Fitting a minibinder to an MmcQ/YjbR family protein

The target, an MmcQ/YjbR family DNA-binding protein from Vagococcus, presents a site built mostly from strands and loops, where aromatic and aliphatic side chains lie among charged groups and exposed backbone. A binder must cover the greasy parts without stranding polar atoms that would otherwise be bonded to water. The candidate here is a helical minibinder of 63 residues. All structures and outcomes below are predictions from a structural model, and none has been verified by measurement.

Target sequence: MQVLINYGQSLPYAKVYHREDWDVYYFDIFGKMFGLLSPLASQDTTLSLKNTPEQNEEWRELYPDDIIPGFHLNKKHWNTIAIANETITEELLCQLIKISYSLVCQNLKKEQKQLIAKVTEDE

Starting binder: NNLNEAEFREFAKSYLIGAVSHKQDGIPVDIAASEDAIRRAGEAVSSELVEERIKQLREILNN

Computed backbone of the complex, before any changes:
Amino acid sequence: MQVLINYGQSLPYAKVYHREDWDVYYFDIFGKMFGLLSPLASQDTTLSLKNTPEQNEEWRELYPDDIIPGFHLNKKHWNTIAIANETITEELLCQLIKISYSLVCQNLKKEQKQLIAKVTEDE
Amino acid sequence: NNLNEAEFREFAKSYLIGAVSHKQDGIPVDIAASEDAIRRAGEAVSSELVEERIKQLREILNN
């Protein structure tokens, strides 16, 4: 769990924090949600992330026992991943976190996108 | 319906999370239908709690 939180927090301007009202770790980029992580390491620990509808379907076909359409979320654009059994590696989960972050960033305001581009581009 | 306070709080949480994801993804959310769903789920709990959750819903959808 801590690896996933740390990775999400390492992304430019990203913040990962516990939301008391929802009792989740909330992955935040300029006020927009790019992930939800269950707060306790348990058999029911899940990570919910955004992806394209096509990619979400492909991941569910590859991991039918571990990945379901987004629980409580827009089911076309969000998947919920069971992470307690470690079938899906932390490395892959971090790749999916970055994909979710990037997709959510596409819908940011121009100024916000430019801020991220400056940080990620050391040019 | 006959949800107790704890059950209503979970229902409303799920609905609010859904509202954030749909709004954020550019999918239209029917505000009146959403308010009605929360009110119907909260028939057995205090009107103050129900209205608080509806206020949160409005803040999400009007932002």
């Amino acid at each position: 769990m801590q690896v996933l939180i740390n990775y999400g927090q390492s992304l430019p301007y990203a913040k990962v924090y516990h939301r008391e009202d929802w009792d989740v770790y909330y992955f935040d980029i300029f006020g927009k949600m790019f992930g939800l992580l269950s707060p306790l390491a348990s058999q029911d620990t899940t990570l919910s992330l955004k992806n394209t509808p096509e990619q979400n379907e492909e991941w569910r076909e590859l991991y039918p026992d571990d990945i379901i359409p987004g629980f409580h979320l827009n089911k076309k654009h969000w998947n919920t991943i069971a992470i307690a059994n470690e079938t899906i590696t932390e490395e892959l989960l971090c790749q999916l976190i970055k994909i979710s972050y990037s997709l959510v960033c596409q819908n940011l305001k121009k100024e916000q996108k430019q801020l991220i581009a400056k940080v990620t581009e050391d040019e | 319906n006959n949800l107790n306070e704890a059950e209503f709080r979970e229902f409303a949480k799920s609905y609010l999370i859904g509202a954030v994801s749909h709004k954020q993804d550019g999918i239209p959310v029917d505000i009146a239908a959403s308010e009605d769903a929360i009110r119907r789920a909260g028939e057995a709990v205090s009107s103050e709690l129900v209205e608080e959750r509806i206020k949160q819903l409005r803040e999400i959808l009007n932002n």

The binder meets the site along its first helix. Each round applies mutations to the working design, the best sequence so far, and is judged against it.

Round 1. The binder receives aspartate in place of Gly18, methionine in place of Gln24 and proline in place of Asp25, all in the first helix. Gly18 shares a backbone hydrogen bond with target His72. Gln24 lies against target Lys32 and Met33 and bonds to the Met33 backbone, while Asp25 forms a salt bridge with target Lys50 and hydrogen bonds with Asn74 and Trp78. As long as these mutations are included, the binder is predicted to underperform the working design. No reliable pose emerges. Lost polar bonds or proline's strain on the helix could be responsible, but the causes cannot be separated.

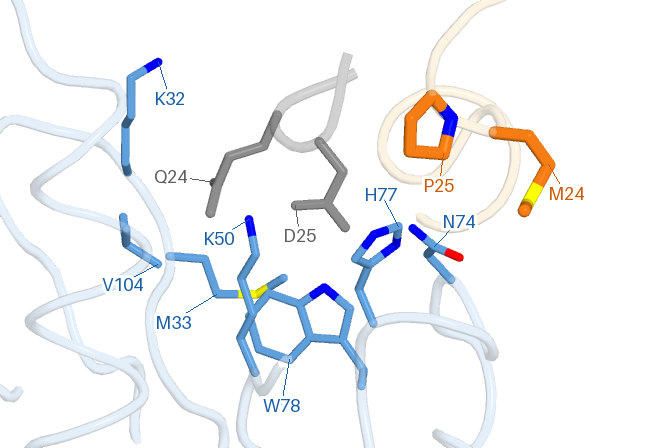
Methionine at 24 and proline at 25, laid onto the earlier pose near target Lys32, Met33, Lys50 and Trp78, with old side chains gray, new ones orange and target residues blue. These views use one predicted model apiece and draw its polar contacts as dashes; only those that persist from model to model count as bonds in the text.

Round 2. Leucine goes in place of binder His22, which rests on target Asn74, and phenylalanine in place of Asp25, the partner of target Lys50. The pair seems unfavorable to predicted binding and is dropped. The model cannot place the variant with confidence; plausibly, hydrocarbon side chains are a poor match for this polar patch.

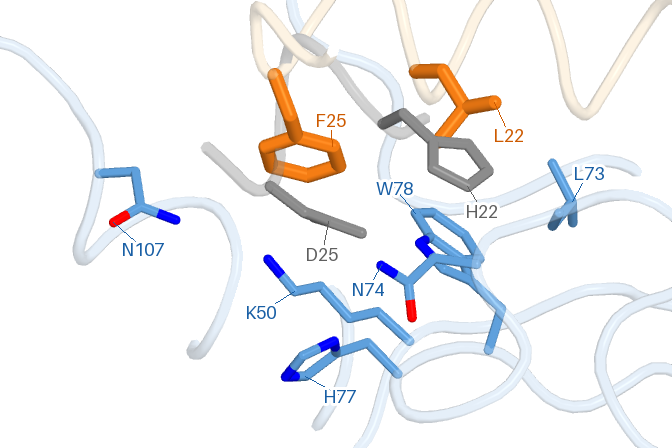
Phenylalanine at 25 and leucine at 22, with target Lys50, Asn74, His77 and Trp78.

Round 3. The binder takes histidine in place of Lys13, alanine in place of Gly18 and asparagine in place of Asp25. Lys13 lies along target Trp22 and bonds to its backbone; the other two hold target His72 and the Lys50 patch. Swap these in and the expected result is a weaker binder, again without a dependable pose. Asparagine keeps the shape of aspartate but not its charge, which may matter, although either companion mutation could also be at fault.

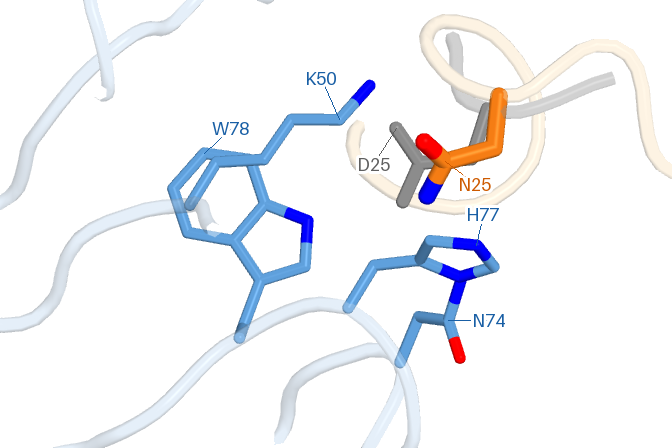
Asparagine at 25, laid onto the earlier pose beside target Lys50, Asn74, His77 and Trp78.

Round 4. Proline goes in place of Asn1, at the binder's tip, and serine in place of Glu52, in its third helix. Neither original has a lasting contact with the target. Once both are in the sequence, predicted affinity is essentially unchanged. The replacements also stay clear of the target, and the starting sequence remains the working design.

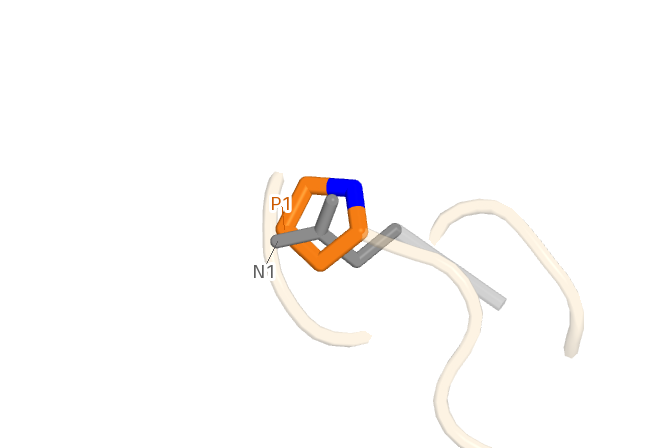
Proline at 1, with no target residue near enough to draw.

Round 5. The mutations are tyrosine in place of Leu16, which leans on target Trp22, and arginine in place of Gly18, the backbone partner of target His72. According to the model, they leave binding about where it was, and they are not kept. Tyr16 still covers Trp22, and Arg18 retains the backbone bond, which needs no particular side chain. Binder Ser14 loses its bond to His72 and Ser21 its contact with target Trp78, at little apparent net cost.

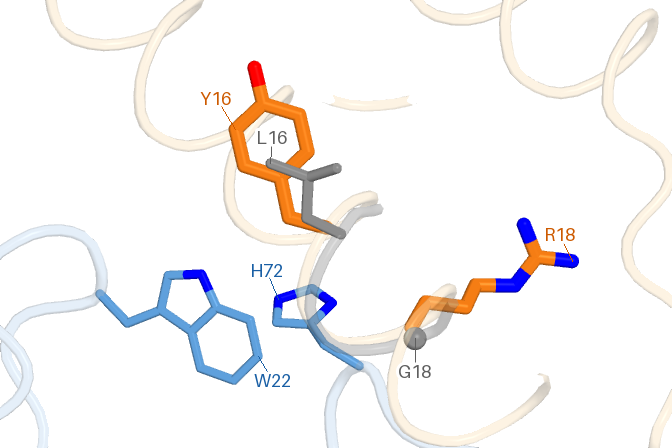
Arginine at 18 and tyrosine at 16, with target Trp22 and His72.

Round 6. Tryptophan goes in place of binder Ser21, which touches target Leu73 and Trp78 and bonds to the Asn74 backbone. With this mutation included, the binder is predicted to outbind the working design, and it takes over that role. The indole reaches target Met33, Phe34, Leu49, Lys50, Asn74 and Trp78, and the residue bonds to the Met33 backbone. The pose shifts: binder Phe11 and Tyr15 meet target His72, and Tyr15 also Leu73, while Lys13 leaves Trp22 and Ser14 loses its bond to His72. The surface buried by the large ring probably outweighs these losses.

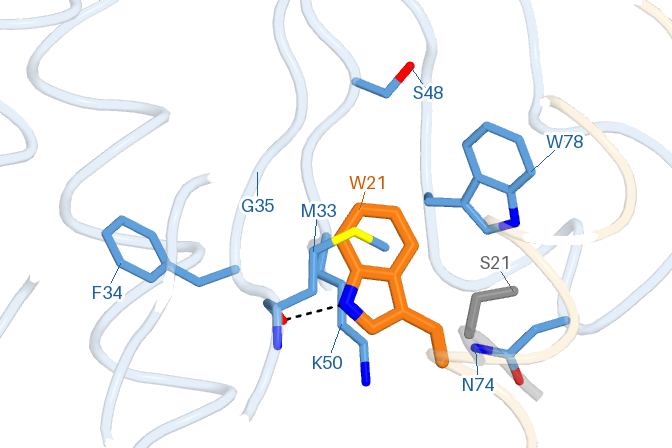
Tryptophan at 21, with target Met33, Phe34, Lys50, Asn74 and Trp78.

Round 7. The binder receives leucine in place of Ile17, leucine in place of Val20 and serine in place of the new Trp21. Ile17 currently touches target Leu36 and Trp78, Val20 touches Trp22 and Met33, and Trp21 spans the surface from Met33 to Trp78. The combination appears favorable to predicted binding and is carried forward. Leu17 contacts target Trp22, Leu36 and Leu73, and Leu20 extends to Tyr26 while keeping Trp22 and Met33. Ser21, Lys13 and Ser14 recover their original contacts as Phe11 and Tyr15 withdraw. Only the two leucines now differ from the start, so together they account for the advance, perhaps because leucine favors a helix and fits this hydrophobic surface better than beta-branched residues do.

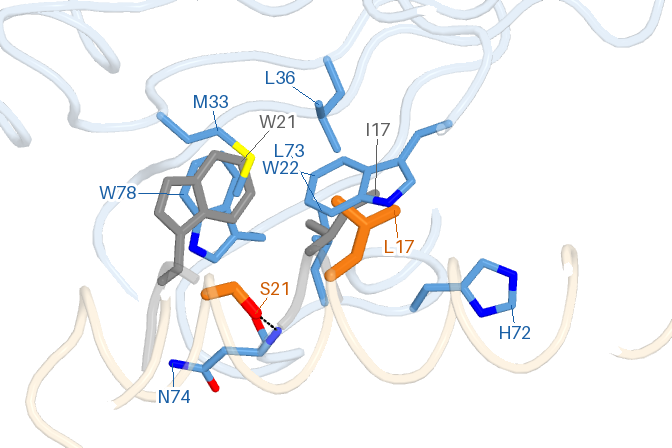
Serine at 21 and leucine at 17, with target Trp22, Leu36, Leu73, Asn74 and Trp78.

Round 8. Glutamine goes in place of Glu7, a first-helix residue with no regular target partner. Swap it in and the binder is expected to bind much like the working design, which stays as it is. Gln7 finds no partner either, so this charge seems to matter little.

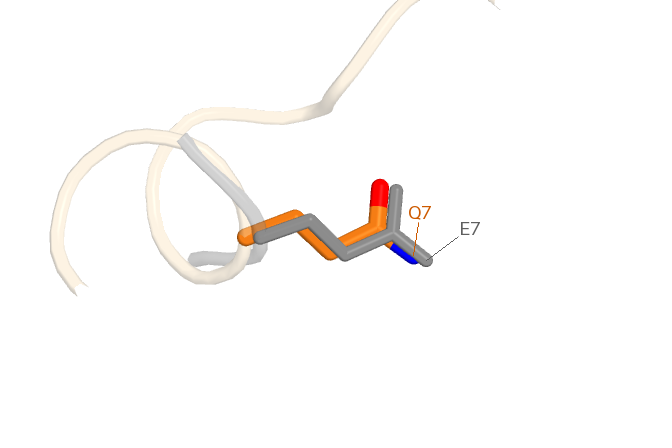
Glutamine at 7, with no target residue in drawing range.

Round 9. The binder takes phenylalanine in place of Leu3, in its opening loop, and glutamate in place of Lys55, in the third helix. Both originals are off the interface. Once these are in the sequence, computed affinity is higher, and both join the working design. Neither new residue engages the target, so the contacts do not explain the gain.

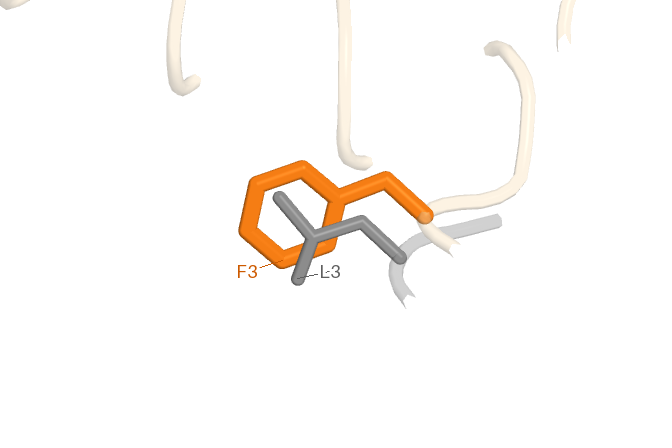
Phenylalanine at 3, with no target residue close enough to show.

Round 10. Valine goes in place of Tyr15, which lies in the first helix but has no persistent target contact in this pose. According to the model, the mutation increases binding, and it is kept. Val15 does not engage the target either, but binder Leu17 gains contact with target His72 while Ser14 loses its hydrogen bond there. The benefit may come indirectly, from a small resettling of the helix.

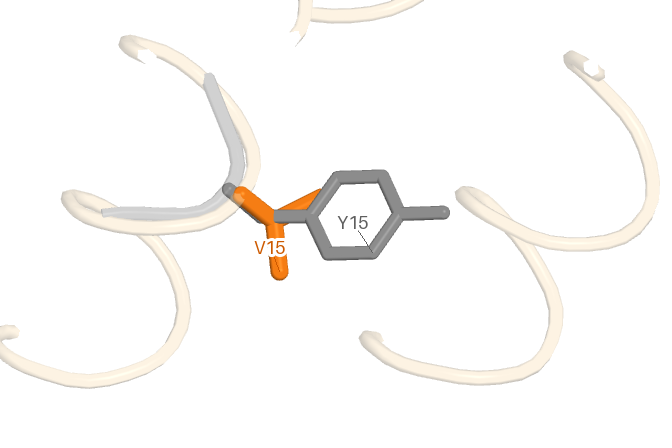
Valine at 15, with no target residue near enough to appear.

Round 11. The mutations are threonine in place of Ser14, phenylalanine in place of Leu16 and tryptophan in place of Asp25. Ser14 rests on target His72 and Leu16 on Trp22, while Asp25 keeps its polar bonds and now also touches target His77. As long as these are included, the binder is predicted to fall far short of the working design. No trustworthy pose results. A bulky, neutral ring at the salt bridge is a likely cause, though not an isolated one.

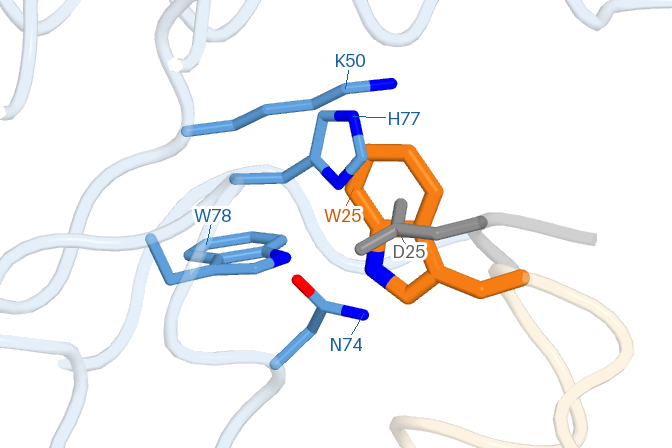
Tryptophan at 25, with target Lys50, Asn74, His77 and Trp78.

Round 12. Tyrosine goes in place of Leu16, beside target Trp22, and methionine in place of Asp25, opposite target Lys50. The pair seems highly unfavorable to predicted binding and is discarded. The pose is again uncertain. Because Tyr16 is tolerated in round 5, albeit in another background, suspicion falls on methionine, which cannot pair with the lysine's charge.

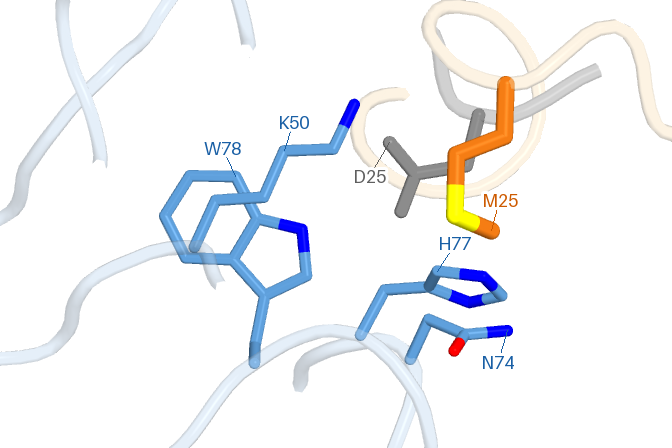
Methionine at 25, with target Lys50, Asn74, His77 and Trp78.

Round 13. Histidine goes in place of Asp25, the residue that links target Lys50, Asn74 and Trp78 and touches His77. Swap it in and the modelled binder ends up much weaker, so aspartate stays. His25 lies against Lys50 and His77, but the salt bridge and hydrogen bonds are gone. New bonds from binder Glu10 to target His72 and binder His22 to target Asn74 do not compensate. This lone mutation points to a need for the carboxylate, consistent with every earlier replacement at 25.

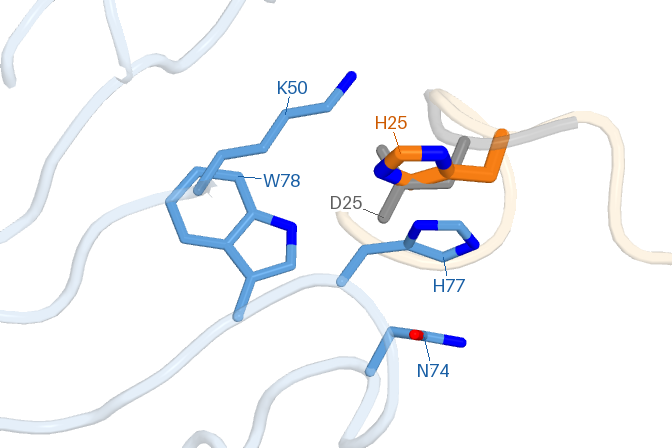
Histidine at 25, with target Lys50, Asn74, His77 and Trp78.

Round 14. The binder receives valine in place of Leu20, glutamate in place of Ser21 and leucine in place of His22. Leu20 covers target Trp22, Tyr26 and Met33; Ser21 touches Leu73 and Trp78 and bonds to the Asn74 backbone; His22 rests on Asn74. Once these are in the sequence, predicted affinity is far lower, and they are set aside. Val20 reaches only Met33 and Leu22 loses touch, although Glu21 bonds to target Trp78 and the Asn74 backbone. Binder Leu17 leaves target Leu73, and the bonds from Gly18 to His72 and Asp25 to Asn74 break. Binder Glu10 and Ser14 gain bonds to target His72, and Gln56 to Trp22, but these apparently cannot offset the disturbed center. No single mutation can be blamed.

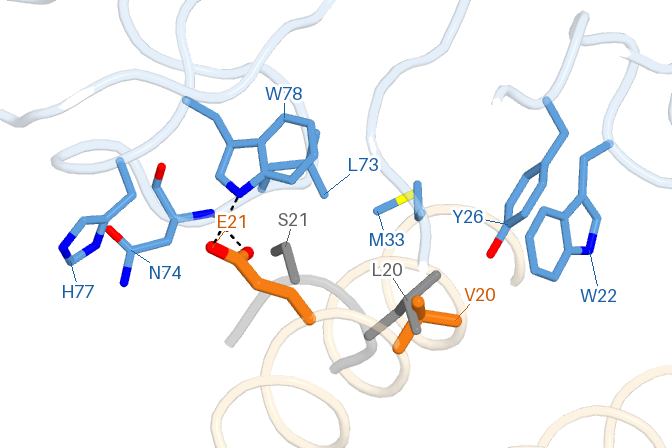
Glutamate at 21 and valine at 20, with target Trp22, Tyr26, Met33, Asn74 and Trp78.

Round 15. Leucine goes in place of Gln24, which lies against target Lys32 and Met33 and bonds to the Met33 backbone. According to the model, this sharply decreases binding, and glutamine is retained. Leu24 touches both residues but cannot make the hydrogen bond, suggesting that nonpolar contact alone is insufficient here.

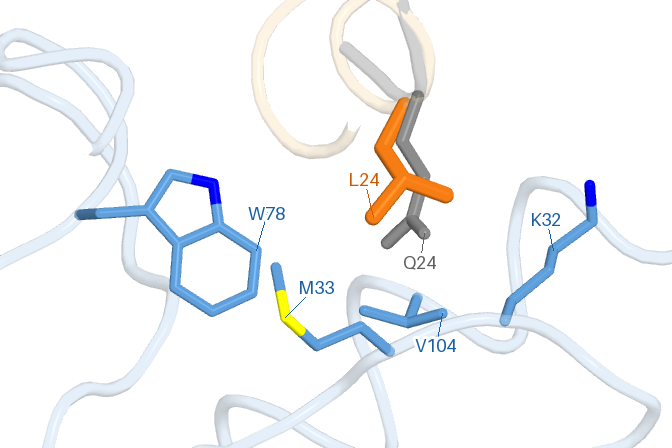
Leucine at 24, with target Lys32, Met33, Trp78 and Val104.

Round 16. Glutamate goes in place of the same Gln24, the partner of the target's Met33 backbone. With it included, the binder is expected to trail the working design by a wide margin. Glu24 only grazes Met33, and binder Leu20 loses target Trp22 and Tyr26. Binder Asp25 trades its bond to target Trp78 for one to His77, and Ser21 gains contact with Asn74. Glutamine's amide probably donates a hydrogen bond to a backbone carbonyl, which neither glutamate nor leucine can do.

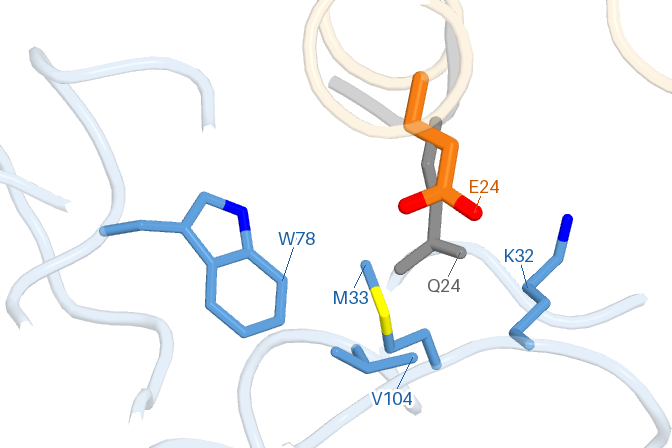
Glutamate at 24, with target Lys32, Met33, Trp78 and Val104.

The best design overall is that of round 10, which carries Phe3, Val15, Leu17, Leu20 and Glu55. It is predicted to bind far better than the start, with a confidently modelled interface.

Final binder: NNFNEAEFREFAKSVLLGALSHKQDGIPVDIAASEDAIRRAGEAVSSELVEERIEQLREILNN

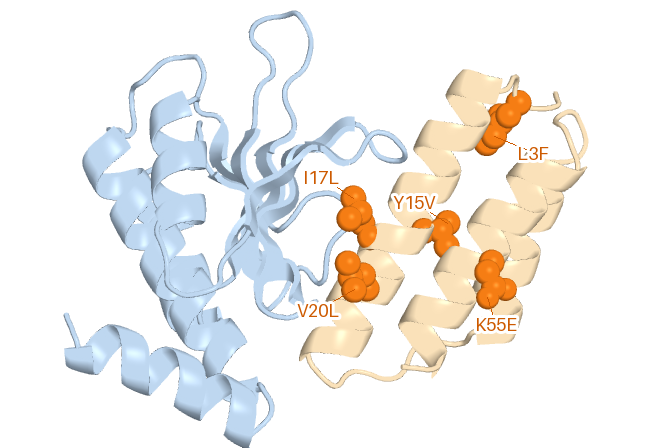
The final complex, with the target pale blue, the binder pale orange and side chains that differ from the start as orange spheres.

The predictions favor a helix that combines hydrophobic coverage with exact polar partners. Leucines at binder positions 17 and 20 cover target Trp22, Tyr26, Met33, Leu36 and Leu73. Position 25 favors aspartate, facing target Lys50, Asn74 and Trp78, and position 24 favors glutamine, facing the Met33 backbone. Serine at 21 suits this pose, while tryptophan there supports a shifted one. At the edges, binder Lys13 and Leu16 flank target Trp22, Ser14 and Gly18 meet His72, His22 meets Asn74, and Gln56 bonds to target Asp21; positions 16 and 18 appear to accept larger residues. Valine at 15 and the pairing of Phe3 with Glu55 help in the model without steady target contact. The changes to avoid are removing the carboxylate at 25, replacing the amide at 24 with hydrocarbon or acid, and, less certainly, shortening the leucine at 20.